The surface that the binder covered on the gene 66 protein of Mycobacterium phage L5 was made of two helical stretches and an adjoining loop, with hydrophobic side chains lying among polar and charged ones. The binder was a 70-residue minibinder that met this surface mainly with four β-strands. All structures and binding outcomes described here were predicted by computation, and none was measured.

Target sequence: MSNTWFTSDLHIGHKRLMEIRNLADDVEEHDATLAKAWDSVVGKDDTVWILGDISSGSTKGQIHALGWISDRPGRKRLILGNHDGPHPMNRDAHKLVGAYWMVFEHVSTAARIRVPLYGDAGGHTDVLLSHFPYVGDHTSEDRHTQWRLRDDGKILIHGHTHSPMILSRHIHRRQIHVGIDAWGRLVSRDEIYDLVNHIHEEEGVHT

Starting binder: SEEDREYVWQGENAVVRVENGEATALWKDDSGKIRGEELSLSPDDAATLRRLITEGSDETLDFVIALINQ

Modelled complex:
């Protein structure tokens, strides 16, 4: 049985991000560490959702990151972030779209997955995928608000914030951060199911 | 200048970029494997590659592969 994995904000090859993350001073060491983390768990038939920002956003950086991702095992699905050229916020969104589709079997600004609910009643809840959270940014103000999904009660899996926190309940109770800054590795489908069910149970008490 | 500008060609299963005498390429080979290469270009090769890209020539990738295999 194949597995599913989640991550975001890999920023492969992104030298200036190394300064911000205060990680290894060598971008090559950073990228190699992420490759080991990915390669150690992802099988060839597994699926990996990347919730955006694979590179620095330069043309050279994007081509490099695409090559790096293509060398990783698994089927790749991309939810576009603000550093990903094909995102419709960019005037030049068409420039590299073909290269992205060479590597990814799915490229979109948003998606929906169904998460099974625990317990005897069964059933599922819909969970949204986006690069952007409902609320929050790595800056003091929320940017890119026109590209954020409308909060209509669904749980959201997101990236973008570069927060060290998986959950920031004081900011928003229904969003799950899967960025590499919080996890240091890929997030398994089972971990997502546990988090979604935890949030769902809490929200059910309040509704 | 034209020599310092970024040139990008996108084919069906390839992308080729030239900037500052350097080429970057990503393509799907005959086996379906994605290959990536970076190489430094002579001034003559850079000029040729910029011309192929500007013309939208389907020979763009073949030219880069030939340089890689030298």
């Amino acid at each position: 049985m194949s597995n599913t994995w989640f991550t975001s904000d890999l920023h492969i090859g992104h030298k200036r991000l190394m300064e911000i993350r205060n990680l290894a001073d060598d971008v090559e060491e950073h990228d190699a560490t992420l490759a080991k983390a990915w390669d150690s768990v992802v099988g060839k038939d597994d699926t990996v959702w990347i919730l955006g920002d694979i590179s620095s956003g330069s043309t050279k950086g994007q081509i490099h990151a695409l090559g790096w991702i293509s060398d990783r095992p698994g089927r790749k699905r991309l939810i576009l972030g603000n550093h990903d050229g094909p995102h419709p916020m960019n005037r030049d969104a068409h420039k590299l779209v073909g290269a992205y589709w060479m590597v990814f079997e799915h490229v979109s600004t948003a998606a929906r997955i169904r998460v099974p609910l625990y317990g005897d009643a069964g059933g599922h809840t819909d969970v949204l995928l986006s690069h952007f959270p409902y609320v929050g940014d790595h800056t003091s103000e929320d940017r890119h608000t026109q590209w954020r999904l409308r909060d209509d009660g669904k749980i959201l899996i997101h990236g973008h914030t570069h927060s060290p926190m998986i959950l920031s309940r004081h900011i928003h109770r229904r969003q799950i951060h899967v960025g590499i800054d919080a996890w240091g590795r890929l997030v398994s489908r089972d971990e997502i199911y546990d988090l979604v069910n935890h949030i769902h149970e809490e929200e059910g008490v309040h509704t | 200048s034209e020599e310092d500008r970024e040139y990008v060609w996108q084919g069906e299963n390839a992308v080729v970029r030239v900037e500052n005498g350097e080429a970057t390429a990503l393509w799907k080979d005959d086996s379906g494997k994605i290959r990536g290469e970076e190489l430094s270009l002579s001034p003559d090769d850079a000029a040729t590659l910029r011309r192929l890209i500007t013309e939208g020539s389907d020979e763009t990738l073949d030219f880069v592969i030939a340089l890689i295999n030298q």

In the starting model, binder V15, R17 and T24 gathered around target I63, while binder L26 and I34 shared target M102. Binder E6, V8 and Q10 reached the target loop at K95 and L96. Each mutant was built on the best design so far, and every change refers to a binder position.

## Mutant 1: positions 10, 17 and 40

Q10→E/R17→H/S40→T outperformed the starting design in silico and became the best design so far. On strand 2, R17 had rested against target T59, K60 and I63, placing its positive charge near that of K60. Histidine, which is mostly neutral, kept the same neighbours and probably eased the repulsion.

On strand 1, Q10 had hydrogen-bonded to the backbone of target G98 and A99, whereas E10 bonded to that of target L96. Position 40, on strand 4, made no lasting contact. Elsewhere, binder E38 gained a hydrogen bond to target H64, and binder E22 lost its salt bridge with target K60. This mutant alone could not apportion the credit.

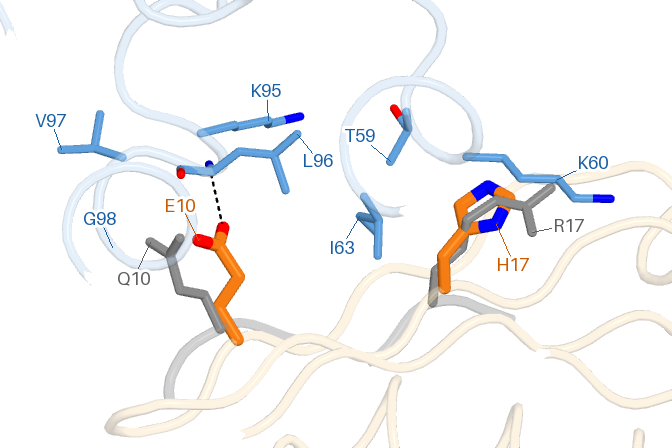
Q10→E/R17→H near target T59, K60, I63 and L96, with old side chains in gray, new ones in orange and target residues in blue. Throughout, dashed lines are the polar contacts of just the one model drawn; the text goes by what most predictions agree on, which may be fewer bonds.

## Mutant 2: positions 15 and 24

V15→I/T24→E came out behind in the prediction and was not kept. On strand 2, the larger I15 added target L96 to the contact that valine had made with I63. On strand 3, E24 stayed against target I63 and formed a salt bridge with target K60, as did binder E22. However, binder E10 lost its backbone hydrogen bond. Exposed salt bridges often repay little of the cost of shedding water, so these may have been poor compensation.

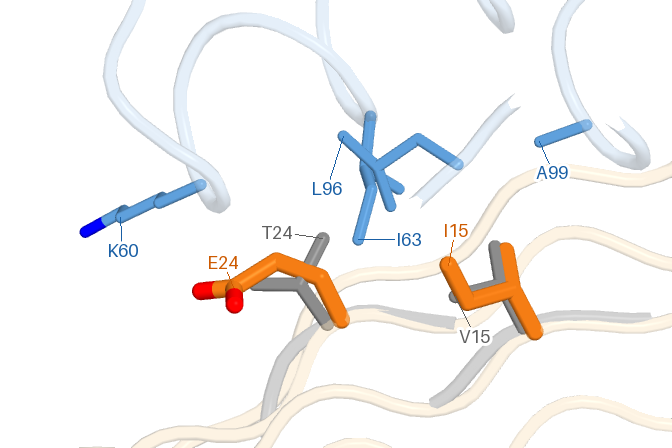
V15→I/T24→E beside target K60, I63, L96 and A99.

## Mutant 3: positions 10 and 47

E10→Q/A47→R brought a predicted loss, and both changes were dropped. The restored glutamine exchanged the bond to target L96 for backbone hydrogen bonds with target H94, V97, G98 and A99. Binder E6 and V8 engaged target K95, but binder E38 lost its bond to target H64. Position 47, on helix 1, stayed out of the interface. A richer network around the target loop thus did not ensure a better design.

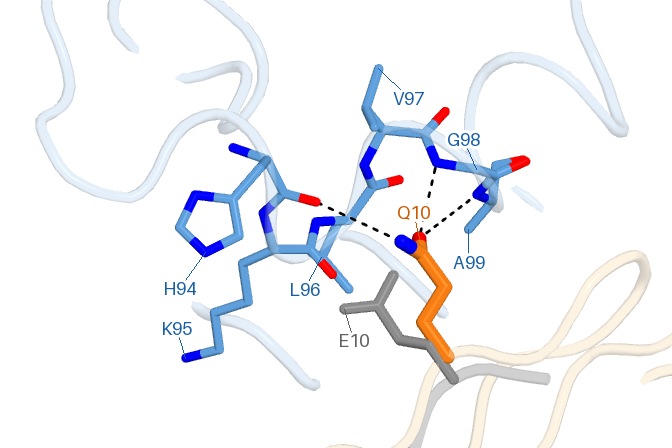
E10→Q alongside the target segment from H94 to A99.

## Mutant 4: position 36

G36→L was predicted to bind more tightly and was carried forward. Glycine, lacking a side chain, had offered the target no stable contact from this point on strand 4. Leucine reached target I63, H64 and G67. A glycine such as G67 leaves a shallow hollow on a helix, and the leucine probably helped by covering it and burying the hydrophobic surface nearby. Because the change came alone, the gain could be assigned to it.

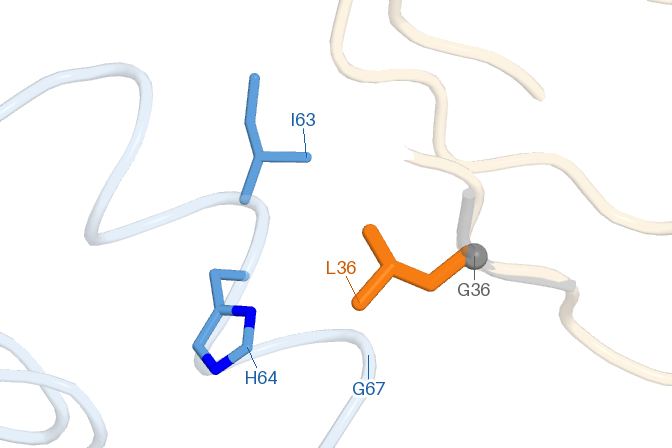
G36→L facing target I63, H64 and G67.

## Mutant 5: position 10

E10→Q, now on its own, scored below the best design so far, so glutamate stayed. The hydrogen bond to the backbone of target L96 disappeared, and glutamine only grazed the target from H94 to A99. Renewed contacts from binder E6 and V8 to target K95 did not make up the difference. The two side chains are almost the same size, which suggested that the carboxylate mattered, perhaps as a stronger hydrogen-bond acceptor near a positively charged lysine.

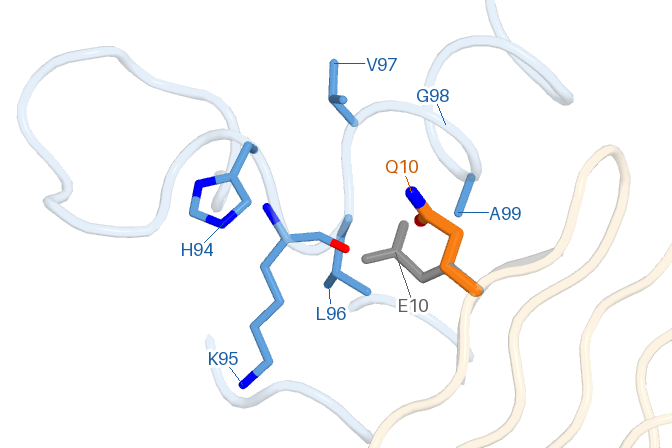
E10→Q with target H94, K95, L96, V97, G98 and A99.

## Mutant 6: positions 20, 28, 55 and 67

N20→A/K28→R/E55→A/L67→V gave a slight predicted gain, and all four changes were retained. Only position 28, on strand 3, met the target. Lysine had merely brushed target M102, whereas arginine hydrogen-bonded to its backbone. The long reach and hydrogen-bond donors of arginine suit an exposed carbonyl, making this a plausible source of the gain. The other changes, in a loop and the two binder helices, could have acted indirectly.

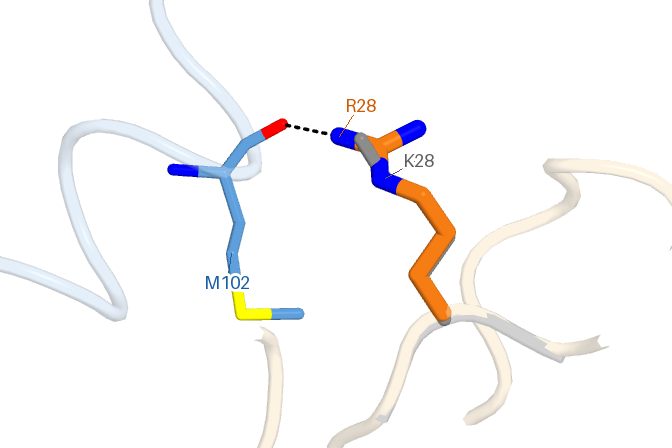
K28→R next to target M102.

## Mutant 7: positions 25 and 34

A25→V/I34→N came out slightly ahead in the prediction and became the best design so far. On strand 4, I34 had lain against target S70, M102 and V103. Asparagine replaced that packing with hydrogen bonds to S70 and the backbone of M102. An amide can both donate and accept, which may have suited this partly polar edge of the site. Position 25, on strand 3, had no persistent contact before or after.

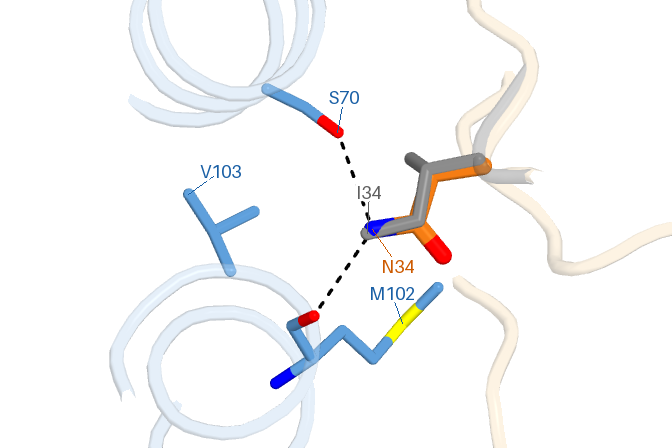
I34→N among target S70, M102 and V103.

## Mutant 8: positions 15 and 36

V15→W/L36→N underperformed by a wide margin in silico and was discarded. Valine had touched target I63, but tryptophan lay against target L96, G98, A99 and M102 instead, and binder E10 lost its hold on L96. N36 hydrogen-bonded to target D71 and the backbone of G67 while giving up the leucine's contacts with I63 and H64. Both changes therefore withdrew hydrophobic cover from target I63, a likely cost that new contacts from binder V8, T24 and R28 did not offset.

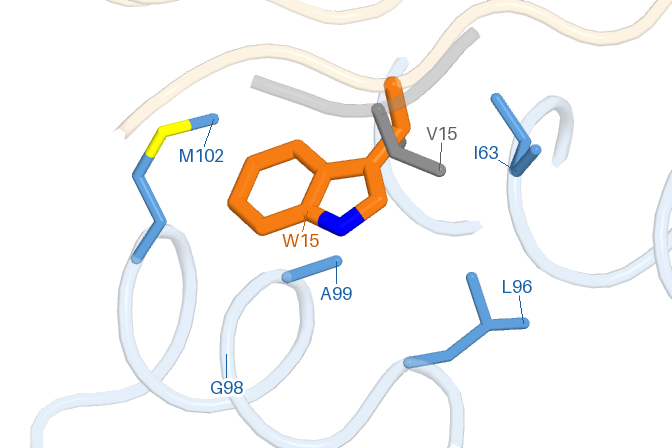
V15→W with target I63, L96, G98, A99 and M102.

## Mutant 9: positions 18, 23, 34 and 57

V18→L/A23→V/N34→I/S57→D scored slightly below the best design so far and was set aside. Isoleucine recovered its packing against target S70, M102 and V103 at the expense of the asparagine's hydrogen bonds, and binder E38 no longer nestled against target H64. The other three positions had no regular partner on the target. The result agreed with a mild preference for asparagine at position 34 without isolating it.

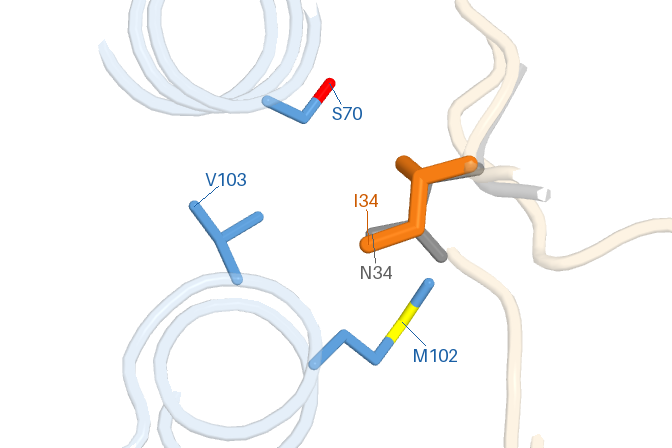
N34→I opposite target S70, M102 and V103.

## Mutant 10: positions 15, 17 and 28

V15→W/H17→E/R28→I produced a large predicted loss and was not adopted. The binder could not be placed reliably, so no new contacts could explain the result. Previously, V15 and H17 had both touched target I63, and R28 had bonded to the backbone of target M102, which an isoleucine side chain cannot do. Tryptophan at position 15 had now appeared in two large losses, though never alone.

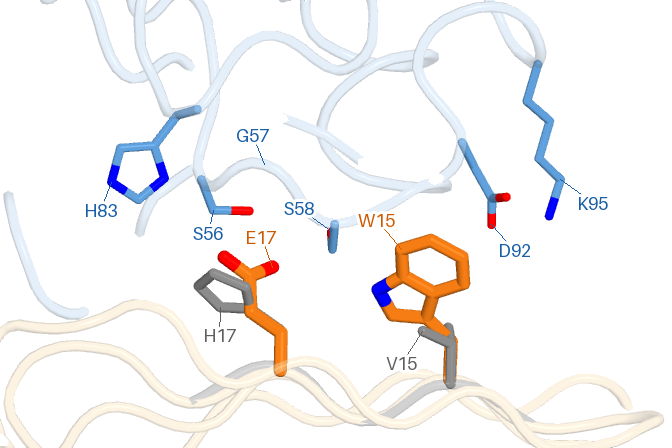
H17→E/V15→W, with the previous binder superimposed on the new pose, near target S56, G57, S58, H83, D92 and K95.

## Mutant 11: positions 17, 23 and 34

H17→R/A23→V/N34→I was predicted to bind more weakly, leaving the best design so far unchanged. Arginine kept the histidine's contacts with target T59, K60 and I63 but returned a positive charge to the vicinity of K60. Isoleucine again traded hydrogen bonds for packing, V23 stayed off the interface, and binder E6 gained contact with target T59. The loss was clearer than in mutant 9, which shared two of these changes, a difference consistent with charge repulsion at position 17.

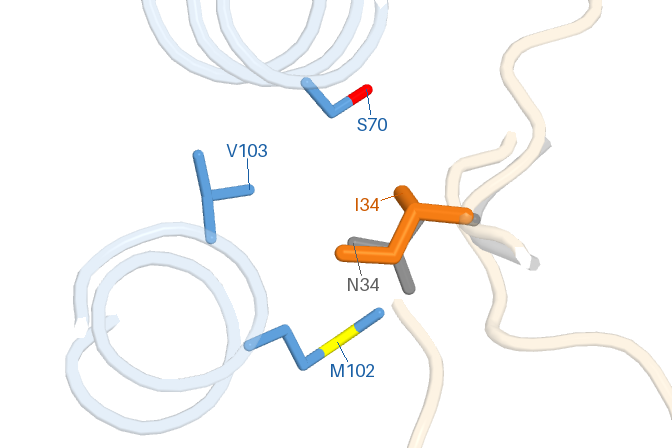
N34→I in the neighbourhood of target S70, M102 and V103.

## Mutant 12: positions 28 and 38

R28→K/E38→Y came out behind in the prediction and was rejected. Lysine preserved the charge but lost the backbone hydrogen bond to target M102. On strand 4, tyrosine both touched and hydrogen-bonded to target H64, as glutamate had. Its neighbour, binder L36, nevertheless lost contact with target I63 and H64, possibly crowded by the ring. Either change could have been responsible.

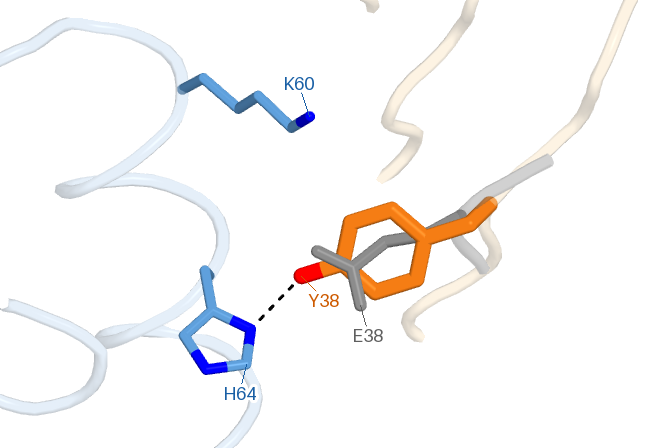
E38→Y near target K60 and H64.

## Mutant 13: position 28

R28→V underperformed in silico, and arginine remained. Valine is comfortable in a β-strand, but its short side chain has no hydrogen-bond donor, and it only skimmed target M102. This single change showed that arginine contributed to the prediction. Together with the lysine variants, it suggested that bonding to the target backbone mattered more than positive charge alone.

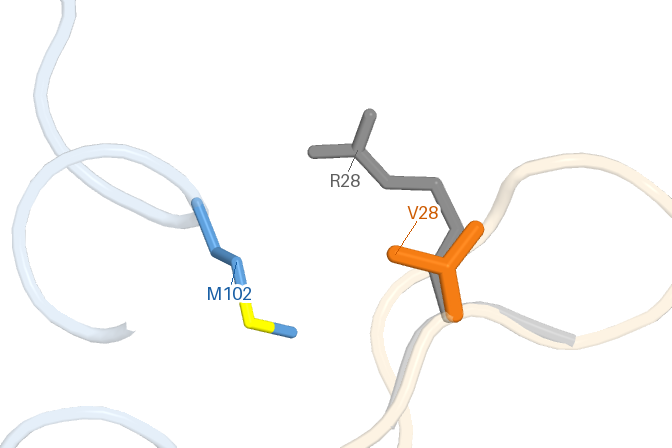
R28→V beside target M102.

## Mutant 14: positions 6, 10, 17 and 26

E6→Q/E10→M/H17→W/L26→W scored far below the best design so far and was not kept. The model yielded no trustworthy arrangement of the complex, so the cause remained uncertain. Binder E6, in a loop, had hardly engaged target T59, but the other three residues had been established contacts. Methionine lacked the carboxylate that had bonded to target L96, and the tryptophans may have been too bulky where H17 had met target I63 and L26 had met target L66 and M102.

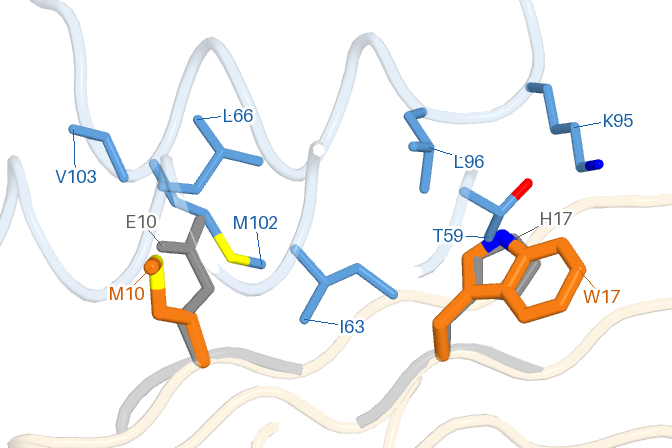
E10→M/H17→W, with the previous binder superimposed on the new pose, near target T59, I63, L66, L96 and M102.

## What the predictions favored

The best design overall was mutant 7, which carried Q10→E/R17→H/N20→A/A25→V/K28→R/I34→N/G36→L/S40→T/E55→A/L67→V. It scored far above the starting design, and its interface was predicted with confidence.

Final binder: SEEDREYVWEGENAVVHVEAGEATVLWRDDSGKNRLEELTLSPDDAATLRRLITAGSDETLDFVIAVINQ

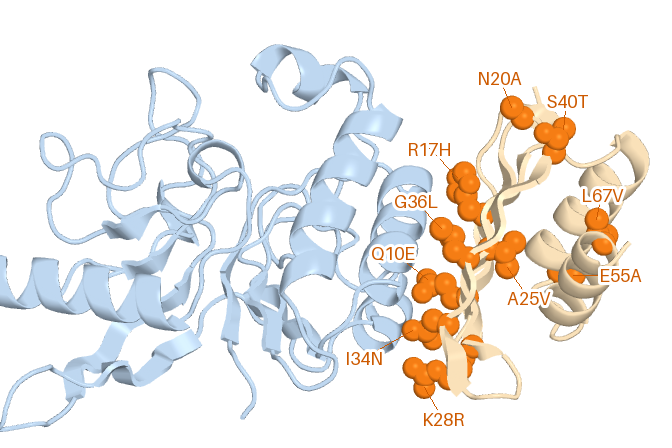
The whole final complex, with the target in pale blue, the binder in pale orange and side chains that differ from the start as orange spheres.

The predictions favored a hydrophobic centre built from side chains of modest size. Binder V15, T24 and L36 surrounded target I63, and binder L26 covered target L66 and M102. Of these, leucine at position 36 had the most direct support. Beside target K60, a mostly neutral histidine at binder position 17 appeared preferable to arginine.

Around that centre, the models favored hydrogen bonds, especially to the target backbone: glutamate at binder position 10 for target L96, arginine at 28 for target M102 and, less certainly, asparagine at 34 for target S70 and M102. Binder E38 completed the rim at target H64.

The changes to avoid, by the same predictions, were glutamine at position 10, a shorter side chain at 28 and, on evidence from combined changes only, a polar residue at 36 or large aromatic rings at 15, 17, 26 and 38. Extra contacts elsewhere did not rescue mutants that uncovered target I63 or lost the backbone bond to target L96.